# Reading a minibinder's interface with an ADP-ribosyltransferase

The target is an ADP-ribosyltransferase from Streptomyces platensis, possibly a single domain of it, and the binder is a helical miniprotein of 84 residues.

Target sequence: MPGPYDYKALNNDLRGLTHSDDPEMAQRIARIDEALAKKPLPHDIEVLRGTGYDHWLSEFNIGDPTDLVGKSVQEKGFMPTAVEEATFDHQPAMLHLRAPEGTPAAYVEDVSYFGGTENEIALGRGRNIHFKQVFMDEKGKCHIYGEIS

Starting design: MIDLSSSSSRRAFLRAMRARYDDDDPLGIASRLARRIIRRARRRGVAPSELRSIFSSRMLLSFLASPDLEEAADRLERRLFRRR

Computed backbone of the complex, before any changes:
Amino acid sequence: MPGPYDYKALNNDLRGLTHSDDPEMAQRIARIDEALAKKPLPHDIEVLRGTGYDHWLSEFNIGDPTDLVGKSVQEKGFMPTAVEEATFDHQPAMLHLRAPEGTPAAYVEDVSYFGGTENEIALGRGRNIHFKQVFMDEKGKCHIYGEIS
Amino acid sequence: MIDLSSSSSRRAFLRAMRARYDDDDPLGIASRLARRIIRRARRRGVAPSELRSIFSSRMLLSFLASPDLEEAADRLERRLFRRR
């Protein structure tokens, strides 16, 4: 079995943060792509993802997360999400994303009978996000609303 | 858009996703193997925190990257249950 960081290595490579010489990297990515495409989302849903936003501020040369509204980005990696907000999410932002019917996706088996999970859905790589609304809540957490295409 | 504001609606949606998985497809294979591991873990009293470490998006994606899902699952089971 791949080690505990195999997923992270795949995403780092897809995002251009690393450059793998491993000839199997493309085969691993293709196997995931094929698996997620077979039974995509059966309906539009809203999914949640805790994240940082500093990289988008830098990429678009803006200083305020509210200026993300109207911009678009491609997430080149695979995107873990949840259908339920995590209780102790330490990320500075919460993404609220509309994922349309047909989005490549996989359900992560739920073990909540021993303790809560967030009912995770892993989304296929390469999703485009169009930012629709951004606001800061009373606790300073940034809420970012977008649409996946 | 499906309304997922309640826990029961979320569970129903996720069960419907899983129900569409074919036994011969990677997601169906992964789901079957995961449920087998969960049943075994329940019988053995494995702590929920240990299950969360193996039932996450990160581990599912790593698992699906494997060319042999049955072998990958066997390795995971051996690691999880080697202590008694």
């Amino acid at each position: 079995m791949p080690g505990p960081y195999d997923y992270k290595a795949l995403n780092n490579d897809l995002r251009g943060l690393t450059h793998s010489d491993d000839p199997e990297m493309a085969q691993r990515i293709a196997r995931i792509d094929e698996a997620l495409a077979k039974k995509p989302l059966p309906h539009d849903i809203e999914v949640l993802r805790g994240t940082g936003y500093d990289h988008w501020l830098s990429e678009f040369n803006i200083g305020d997360p509210t200026d993300l509204v109207g911009k678009s980005v491609q997430e080149k990696g695979f995107m873990p999400t949840a259908v339920e907000e995590a209780t102790f999410d330490h990320q500075p932002a919460m993404l609220h994303l509309r994922a349309p019917e047909g989005t490549p996706a996989a359900y992560v088996e739920d073990v909540s009978y021993f303790g809560g999970t967030e009912n995770e859905i892993a989304l296929g790589r390469g999703r485009n996000i169009h930012f629709k609304q951004v606001f800061m809540d009373e606790k300073g957490k940034c809420h970012i609303y977008g649409e996946i295409s | 858009m499906i309304d997922l504001s309640s826990s029961s609606s979320r569970r129903a949606f996720l069960r419907a996703m899983r129900a569409r998985y074919d036994d011969d497809d990677p997601l169906g294979i992964a789901s079957r193997l995961a449920r087998r591991i969960i049943r075994r873990a329940r019988r053995r009293g494995v702590a929920p925190s240990e299950l969360r470490s193996i039932f996450s998006s990160r581990m599912l994606l790593s698992f699906l990257a494997s060319p042999d899902l049955e072998e990958a699952a066997d390795r995971l089971e051996r690691r999880l249950f080697r202590r008694r």

The binder's first helix lies along the target's Pro42, Ile45 and Tyr107, making a salt bridge to Glu84. Its second and third helices cover the target loop from Glu109 to Phe114, and its fourth meets the target's Tyr7, Ile32 and Phe78.

All structures and binding outcomes here are computed, not measured. Each variant is built on the current lead, the best design so far, and compared with it. Replacements always refer to the binder.

## Met17Trp/Leu61Ile

What happens with a larger side chain in helix 1 and a differently branched one in helix 4?

Prediction: The pair is predicted to boost binding, and becomes the current lead. Met17 touches the target's Leu41, Pro42 and Tyr107. Tryptophan keeps these, extends to Pro40, Ala105, Ala106 and Ile121, and hydrogen-bonds to the backbone of Lys39 and Pro40. Ile61 adds the target's Ile32 to leucine's partners, Tyr7, Phe78 and Ala122. Fuller nonpolar packing probably helps, though neither replacement is tested alone.

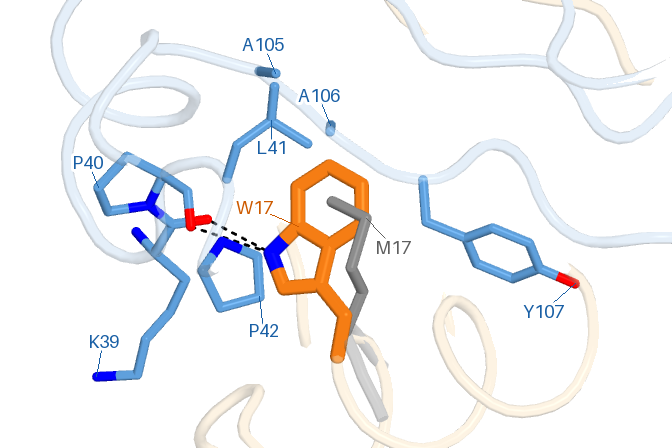
Met17Trp beside target Lys39 to Pro42 and Ala105 to Tyr107, with the old side chain gray, the new one orange and target residues blue. Each close-up shows one of several predicted models, with close polar atoms joined by dashes; the text goes by what most predictions agree on, which may be fewer bonds.

## Arg42Trp/Leu51Ile/Ala65Asn/Arg79Gln

How do replacements spread over helices 2 to 5 fare?

Prediction: This variant comes out behind. Trp42 gives up arginine's hydrogen bond to the target's Tyr113 and rests on Phe114, while Ile51 loses Val111. Asn65 gains hydrogen bonds to the target's Tyr5 and Arg28, and Gln79 reaches its Met1. These gains apparently cannot offset the losses.

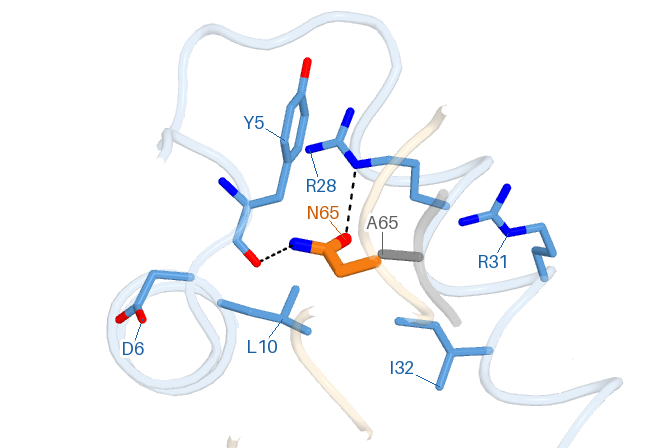
Ala65Asn among target Tyr5, Leu10, Arg28, Arg31 and Ile32.

## Ile61Lys/Ala65Gln

What does a more polar helix 4 do?

Prediction: It is expected to hurt badly. Lys61 forms a salt bridge with the target's Glu120 but leaves Ile32, Phe78 and Ala122. Gln65 adds a hydrogen bond to the target's Arg28, and the binder shifts. A charged side chain probably suits Ile61's nonpolar patch poorly.

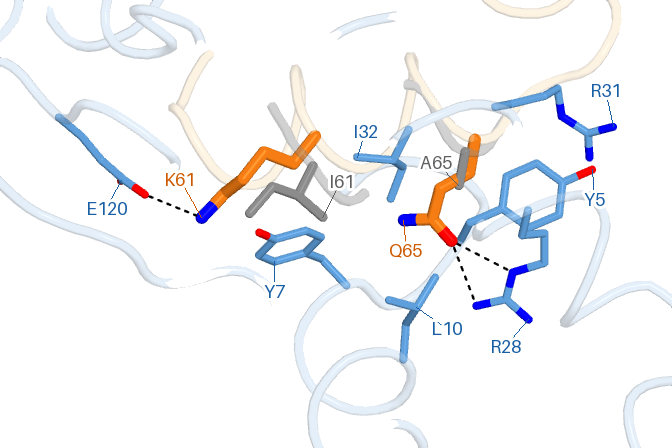
Ile61Lys and Ala65Gln near target Tyr7, Arg28, Ile32 and Glu120.

## Arg18Ile/Arg20Phe/Arg42Ile/Pro67Tyr

What if three arginines and a loop proline give way to hydrophobic or aromatic residues?

Prediction: The variant is far less likely to bind, by the model, which finds no reliable placement for it. In the lead, Arg18 pairs with the target's Glu109, Arg42 hydrogen-bonds to Tyr113 and Pro67 touches Arg31, while Arg20 only grazes the surface. Isoleucine cannot supply those polar links, but the cause remains uncertain.

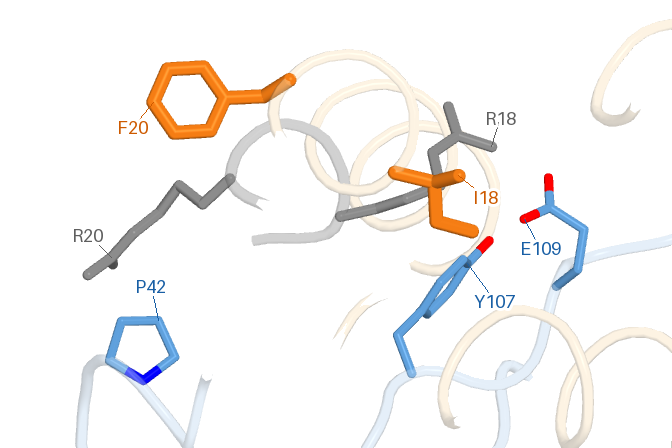
Arg18Ile and Arg20Phe near target Pro42, Tyr107 and Glu109, with the variant laid onto the earlier design's pose.

## Asp22Glu/Ala72Val

What comes of slightly enlarging a loop acid and a helix 5 alanine?

Prediction: These replacements are predicted to diminish binding. Glu22 keeps aspartate's salt bridge to the target's Lys39, and Val72 merely brushes the target. Elsewhere, the binder's Ser31 and Leu51 lose the target's Glu109 and Val111. Contacts at the replaced positions do not explain the result.

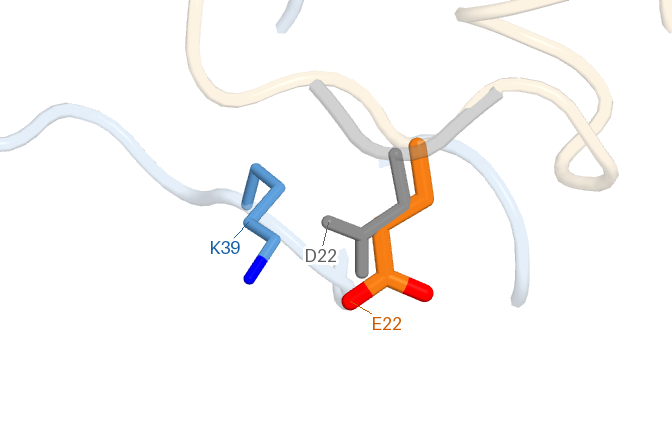
Asp22Glu beside target Lys39.

## Leu14Gln/Pro48Ser/Leu64Trp/Arg79Met

How does the model respond to exchanging two leucines, a proline and an arginine?

Prediction: The variant falls far behind, with no trustworthy docked structure. In the lead, Leu14 lies against the target's Tyr107 and Ile121, Pro48 against Tyr113, and Leu64 against Ile32 and Ala35; Arg79 has no steady partner. Polar glutamine or bulky tryptophan could plausibly spoil those nonpolar fits.

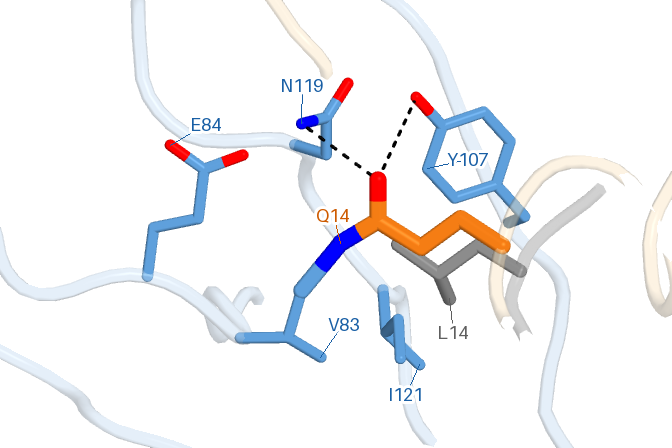
Leu14Gln with target Val83, Tyr107, Asn119 and Ile121.

## Ile2Tyr/Asp25Asn/Ala34Glu/Pro48Glu

What follows from adding an N-terminal ring and redistributing negative charge?

Prediction: Binding is expected to suffer greatly. Tyr2 still touches the target's His43, but Asn25 loses the salt bridge to Lys38. Glu34 trades contact with the target's Glu109 for a hydrogen bond to Tyr113's backbone, and Glu48 only skims Phe114. The binder shifts, perhaps because the new acids approach an already acidic loop.

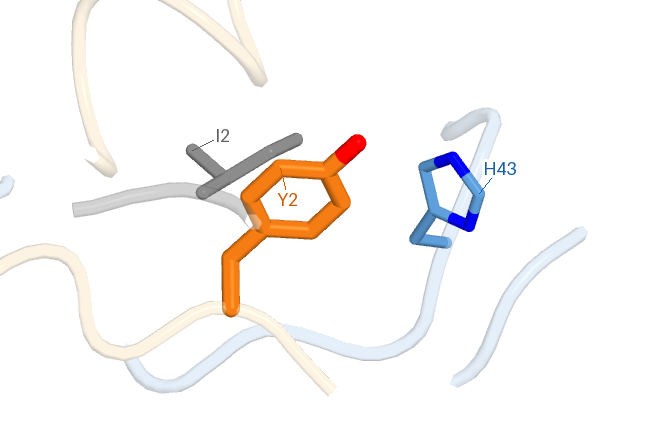
Ile2Tyr beside target His43, with the old binder laid onto the new pose.

## Ser7Ile/Ser31Gly

What is the effect of replacing serines in helices 1 and 2?

Prediction: The variant is less likely to bind, by the model. Ser7 and Ser31 hydrogen-bond to the target's Glu84 and Glu109, which neither new side chain can do. The binder's Arg10 also loses its salt bridge to Glu84, although Arg11 takes it up. The missing hydroxyls may matter, and glycine may loosen helix 2.

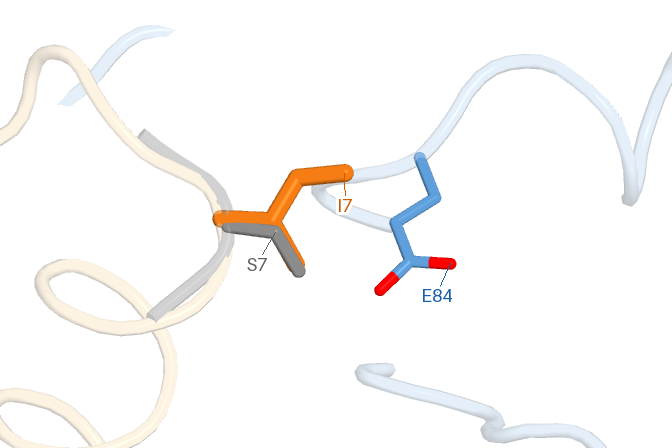
Ser7Ile next to target Glu84.

## Leu4Phe/Phe13Val/Arg18Lys/Pro26Tyr

Does rearranging aromatic bulk while swapping arginine for lysine help or hurt?

Prediction: It is predicted to diminish binding sharply. Phe13 covers the target's Pro42, His43 and Ile45, whereas valine hardly reaches that surface. Phe4 adds the target's His43, Lys18 keeps the Glu109 salt bridge, and Tyr26 moves from Ala35 to Arg31. The missing ring at position 13 is a likely contributor.

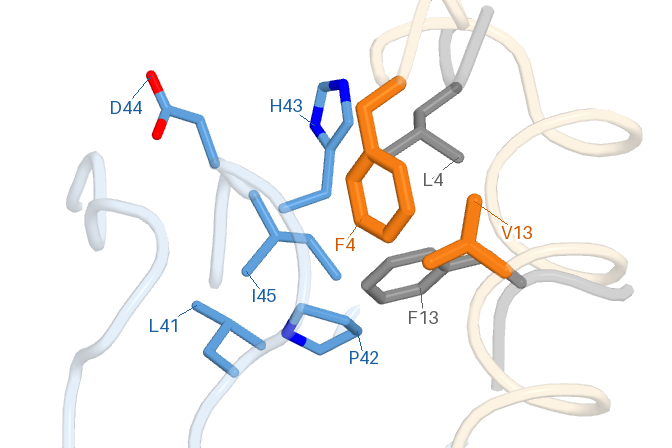
Leu4Phe and Phe13Val along target Leu41 to Ile45.

## Ser7Asn/Arg42His/Ser57Phe/Ser62His

What if three serines grow and an arginine shortens?

Prediction: The current lead stays ahead of this variant. Phe57 spreads over the target's Tyr7, Phe78 and Pro80 but loses serine's hydrogen bonds to Glu120. Asn7, His42 and His62 likewise drop hydrogen bonds to the target's Glu84, Tyr113 and Tyr7 backbone. Added packing seems a poor trade for these links.

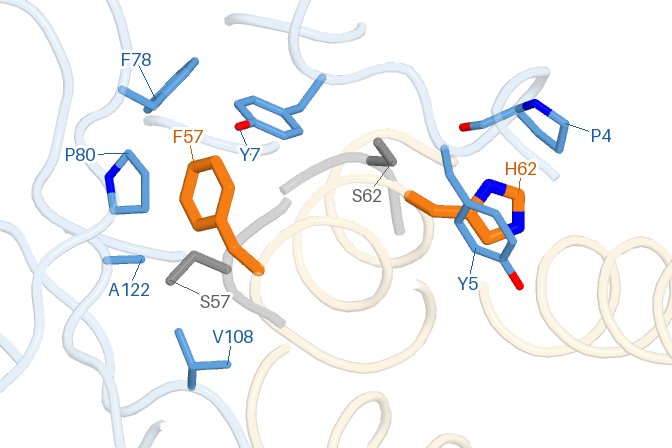
Ser57Phe and Ser62His near target Tyr5, Tyr7, Phe78, Pro80 and Ala122.

## Arg10His/Leu14Arg/Arg35Lys/Arg75Met

How does relocating positive charge play out?

Prediction: It is expected to hurt severely. His10 loses arginine's hold on the target's Val83 and Glu84. Arg14 pairs with the target's Glu109 but abandons Ile121, Lys35 switches from Glu109 to Asp110, and Met75 has no steady partner. The binder shifts, and position 14 again looks ill suited to a polar residue.

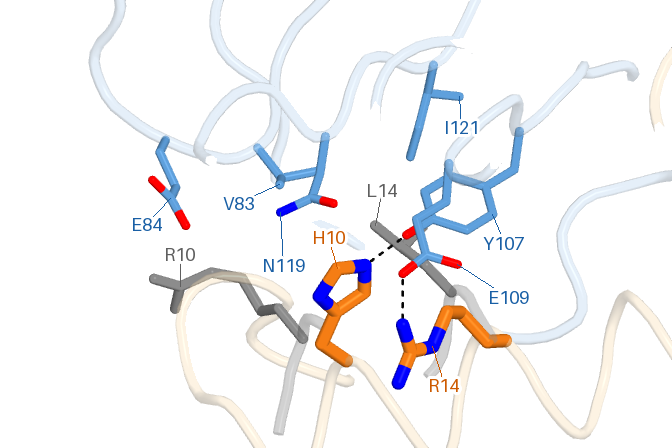
Arg10His and Leu14Arg among target Val83, Glu84, Tyr107, Glu109 and Ile121.

## Leu4Thr/Ile38Phe

What about threonine in the N-terminal loop and a ring in helix 2?

Prediction: The pair comes out behind. Thr4 still touches the target's Ile45, while Phe38 leaves Val111 for Phe114. The binder's Asp22 also loses its salt bridge to the target's Lys39. As with Ile51 earlier, moving off Val111 may be costly.

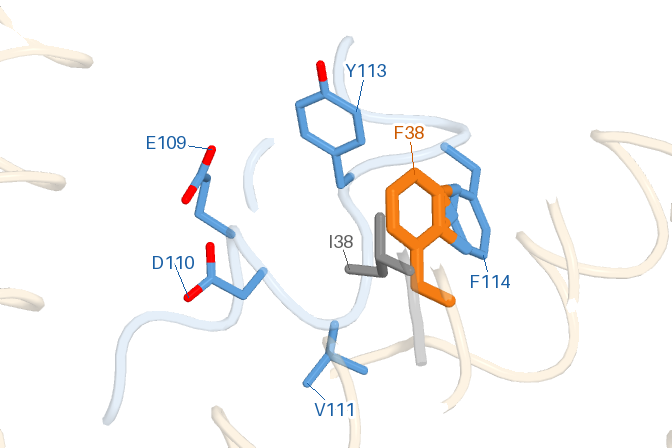
Ile38Phe by the target loop from Glu109 to Phe114.

## Ser57Tyr/Pro67Asp

What do tyrosine in helix 4 and an acid just beyond it bring?

Prediction: The model makes this variant much less likely to bind. Tyr57 touches the target's Tyr7, surrendering Pro80, Ala122 and the hydrogen bonds to Glu120. Asp67 makes only glancing contact with the target's Arg31, and the binder's Ile61 loses Phe78. Together with Phe57, this suggests that a ring fits poorly here.

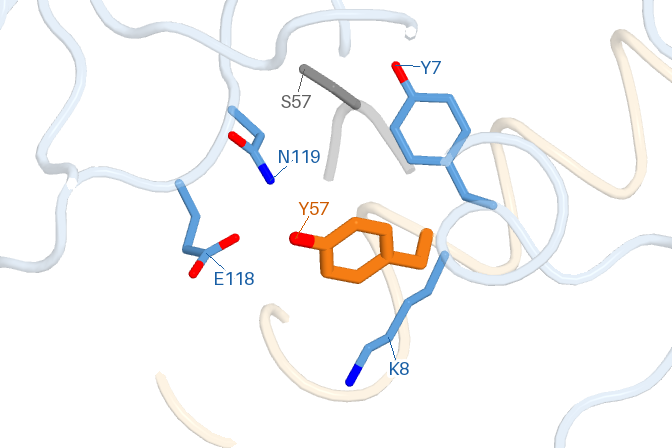
Ser57Tyr near target Tyr7, Lys8, Glu118 and Asn119, with the old binder laid onto the new pose.

## Ile2Val/Leu14Phe/Arg20Ser/Ala34Ile

What results from shrinking two side chains and enlarging two others?

Prediction: This combination is expected to help, and takes over as the current lead. Phe14 keeps the target's Tyr107 and Ile121, exchanging Asn119 for Val83 and Glu118. Val2 gains a backbone hydrogen bond with the target's Asp44, Ser20's backbone bonds to Lys39, and Ile34 stays against Glu109. The binder's Met1 also settles onto the target's Asp44 to Glu46. Better filling at position 14 and a closer N-terminus may both contribute.

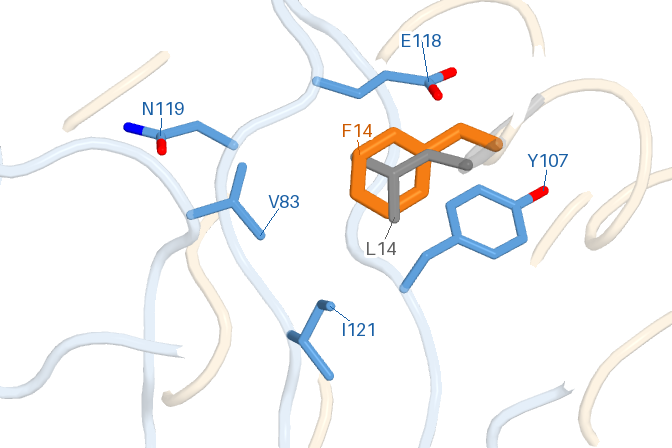
Leu14Phe among target Val83, Tyr107, Glu118, Asn119 and Ile121.

## Arg18Val/Val46Phe/Leu51Ala/Arg58Glu

How does the design fare with two arginines replaced and bulk moved near helix 3?

Prediction: Binding is predicted to diminish. Val18 still touches the target's Tyr107 but loses arginine's hydrogen bond to it and salt bridges to Glu109 and Glu118. Ala51 leaves the target's Val111 for Phe114, which Phe46 only grazes, and Glu58 adds Pro80. Lost charge pairing is a plausible cause.

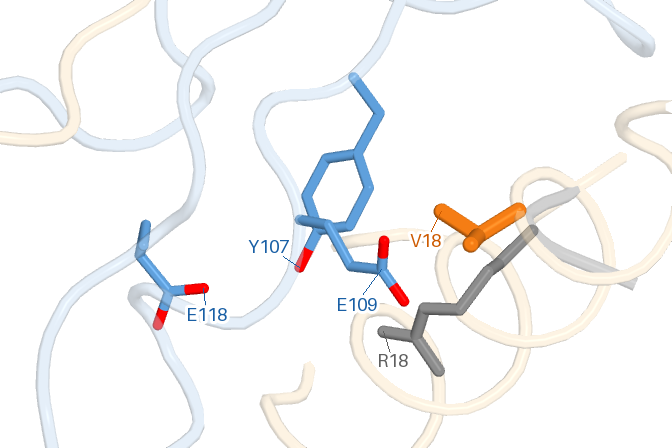
Arg18Val facing target Tyr107, Glu109 and Glu118.

## Val2Thr/Trp17Val

What happens with a hydroxyl at position 2 and a smaller residue at 17?

Prediction: The variant trails the current lead. Thr2 gains a hydrogen bond to the target's His43. Val17 retains only the target's Pro42 and Tyr107, forfeiting tryptophan's hydrogen bonds and wider packing, and the binder's Arg18 loses Tyr107. This supports, without isolating, a benefit from Trp17.

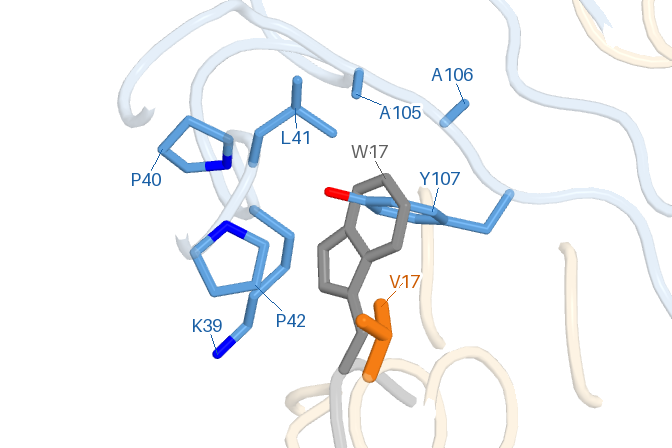
Trp17Val beside target Lys39 to Pro42 and Ala105 to Tyr107.

## Val2Ile/Leu51Met/Arg58Val/Ser66Phe

What is the effect of four hydrophobic replacements along the chain?

Prediction: They are expected to hurt. Ile2 adds the target's Ile45, Val58 adds Pro80 and Phe66 reaches Pro4, but Met51 trades Val111 for Phe114. The binder's Arg18 and Ser31 also lose hydrogen bonds to the target's Tyr107. Those losses may outweigh the extra packing.

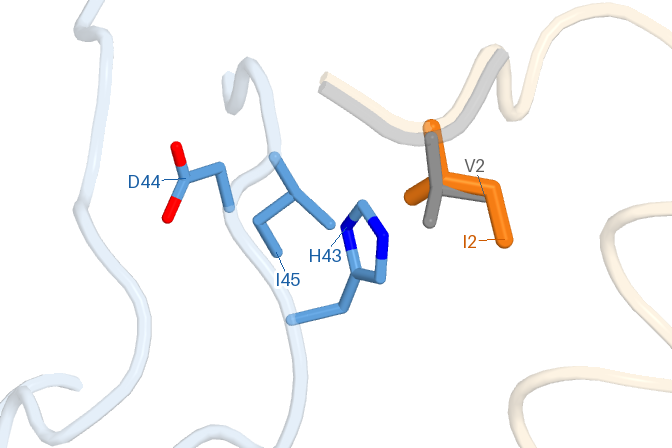
Val2Ile against target His43, Asp44 and Ile45.

## What the target wants

The best design overall carries Ile2Val/Leu14Phe/Met17Trp/Arg20Ser/Ala34Ile/Leu61Ile and is predicted to bind better than the start, with a confidently modelled interface.

Final design: MVDLSSSSSRRAFFRAWRASYDDDDPLGIASRLIRRIIRRARRRGVAPSELRSIFSSRMLISFLASPDLEEAADRLERRLFRRR

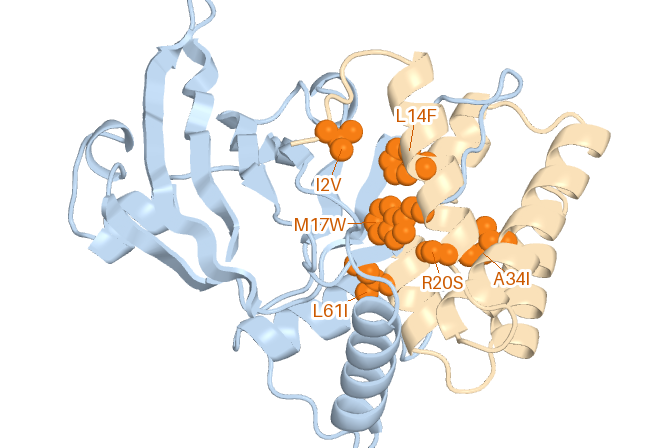
The whole final complex, with the target pale blue, the binder pale orange and side chains that differ from the start as orange spheres.

Because replacements always come in groups, preferences at single positions are inferences. The predictions favor an aromatic face on helix 1: Phe13 over the target's Pro42 to Ile45, Phe14 against its Val83, Tyr107 and Ile121, and Trp17 between its Pro40 and Tyr107. They also favor aliphatic side chains at binder positions 38 and 51, on the target's Val111, and at 61 and 64, around its Ile32.

Among polar contacts, the predictions favor the binder's Arg10 and Arg18 opposite the target's Glu84, Glu109 and Glu118, and small serines at 31 and 57 hydrogen-bonding to its Glu109 and Glu120. They disfavor polar residues at binder positions 14 and 61, valine at 13 or 17, rings at 57, added acids near the target's Glu109 loop, and trading its Val111 for Phe114.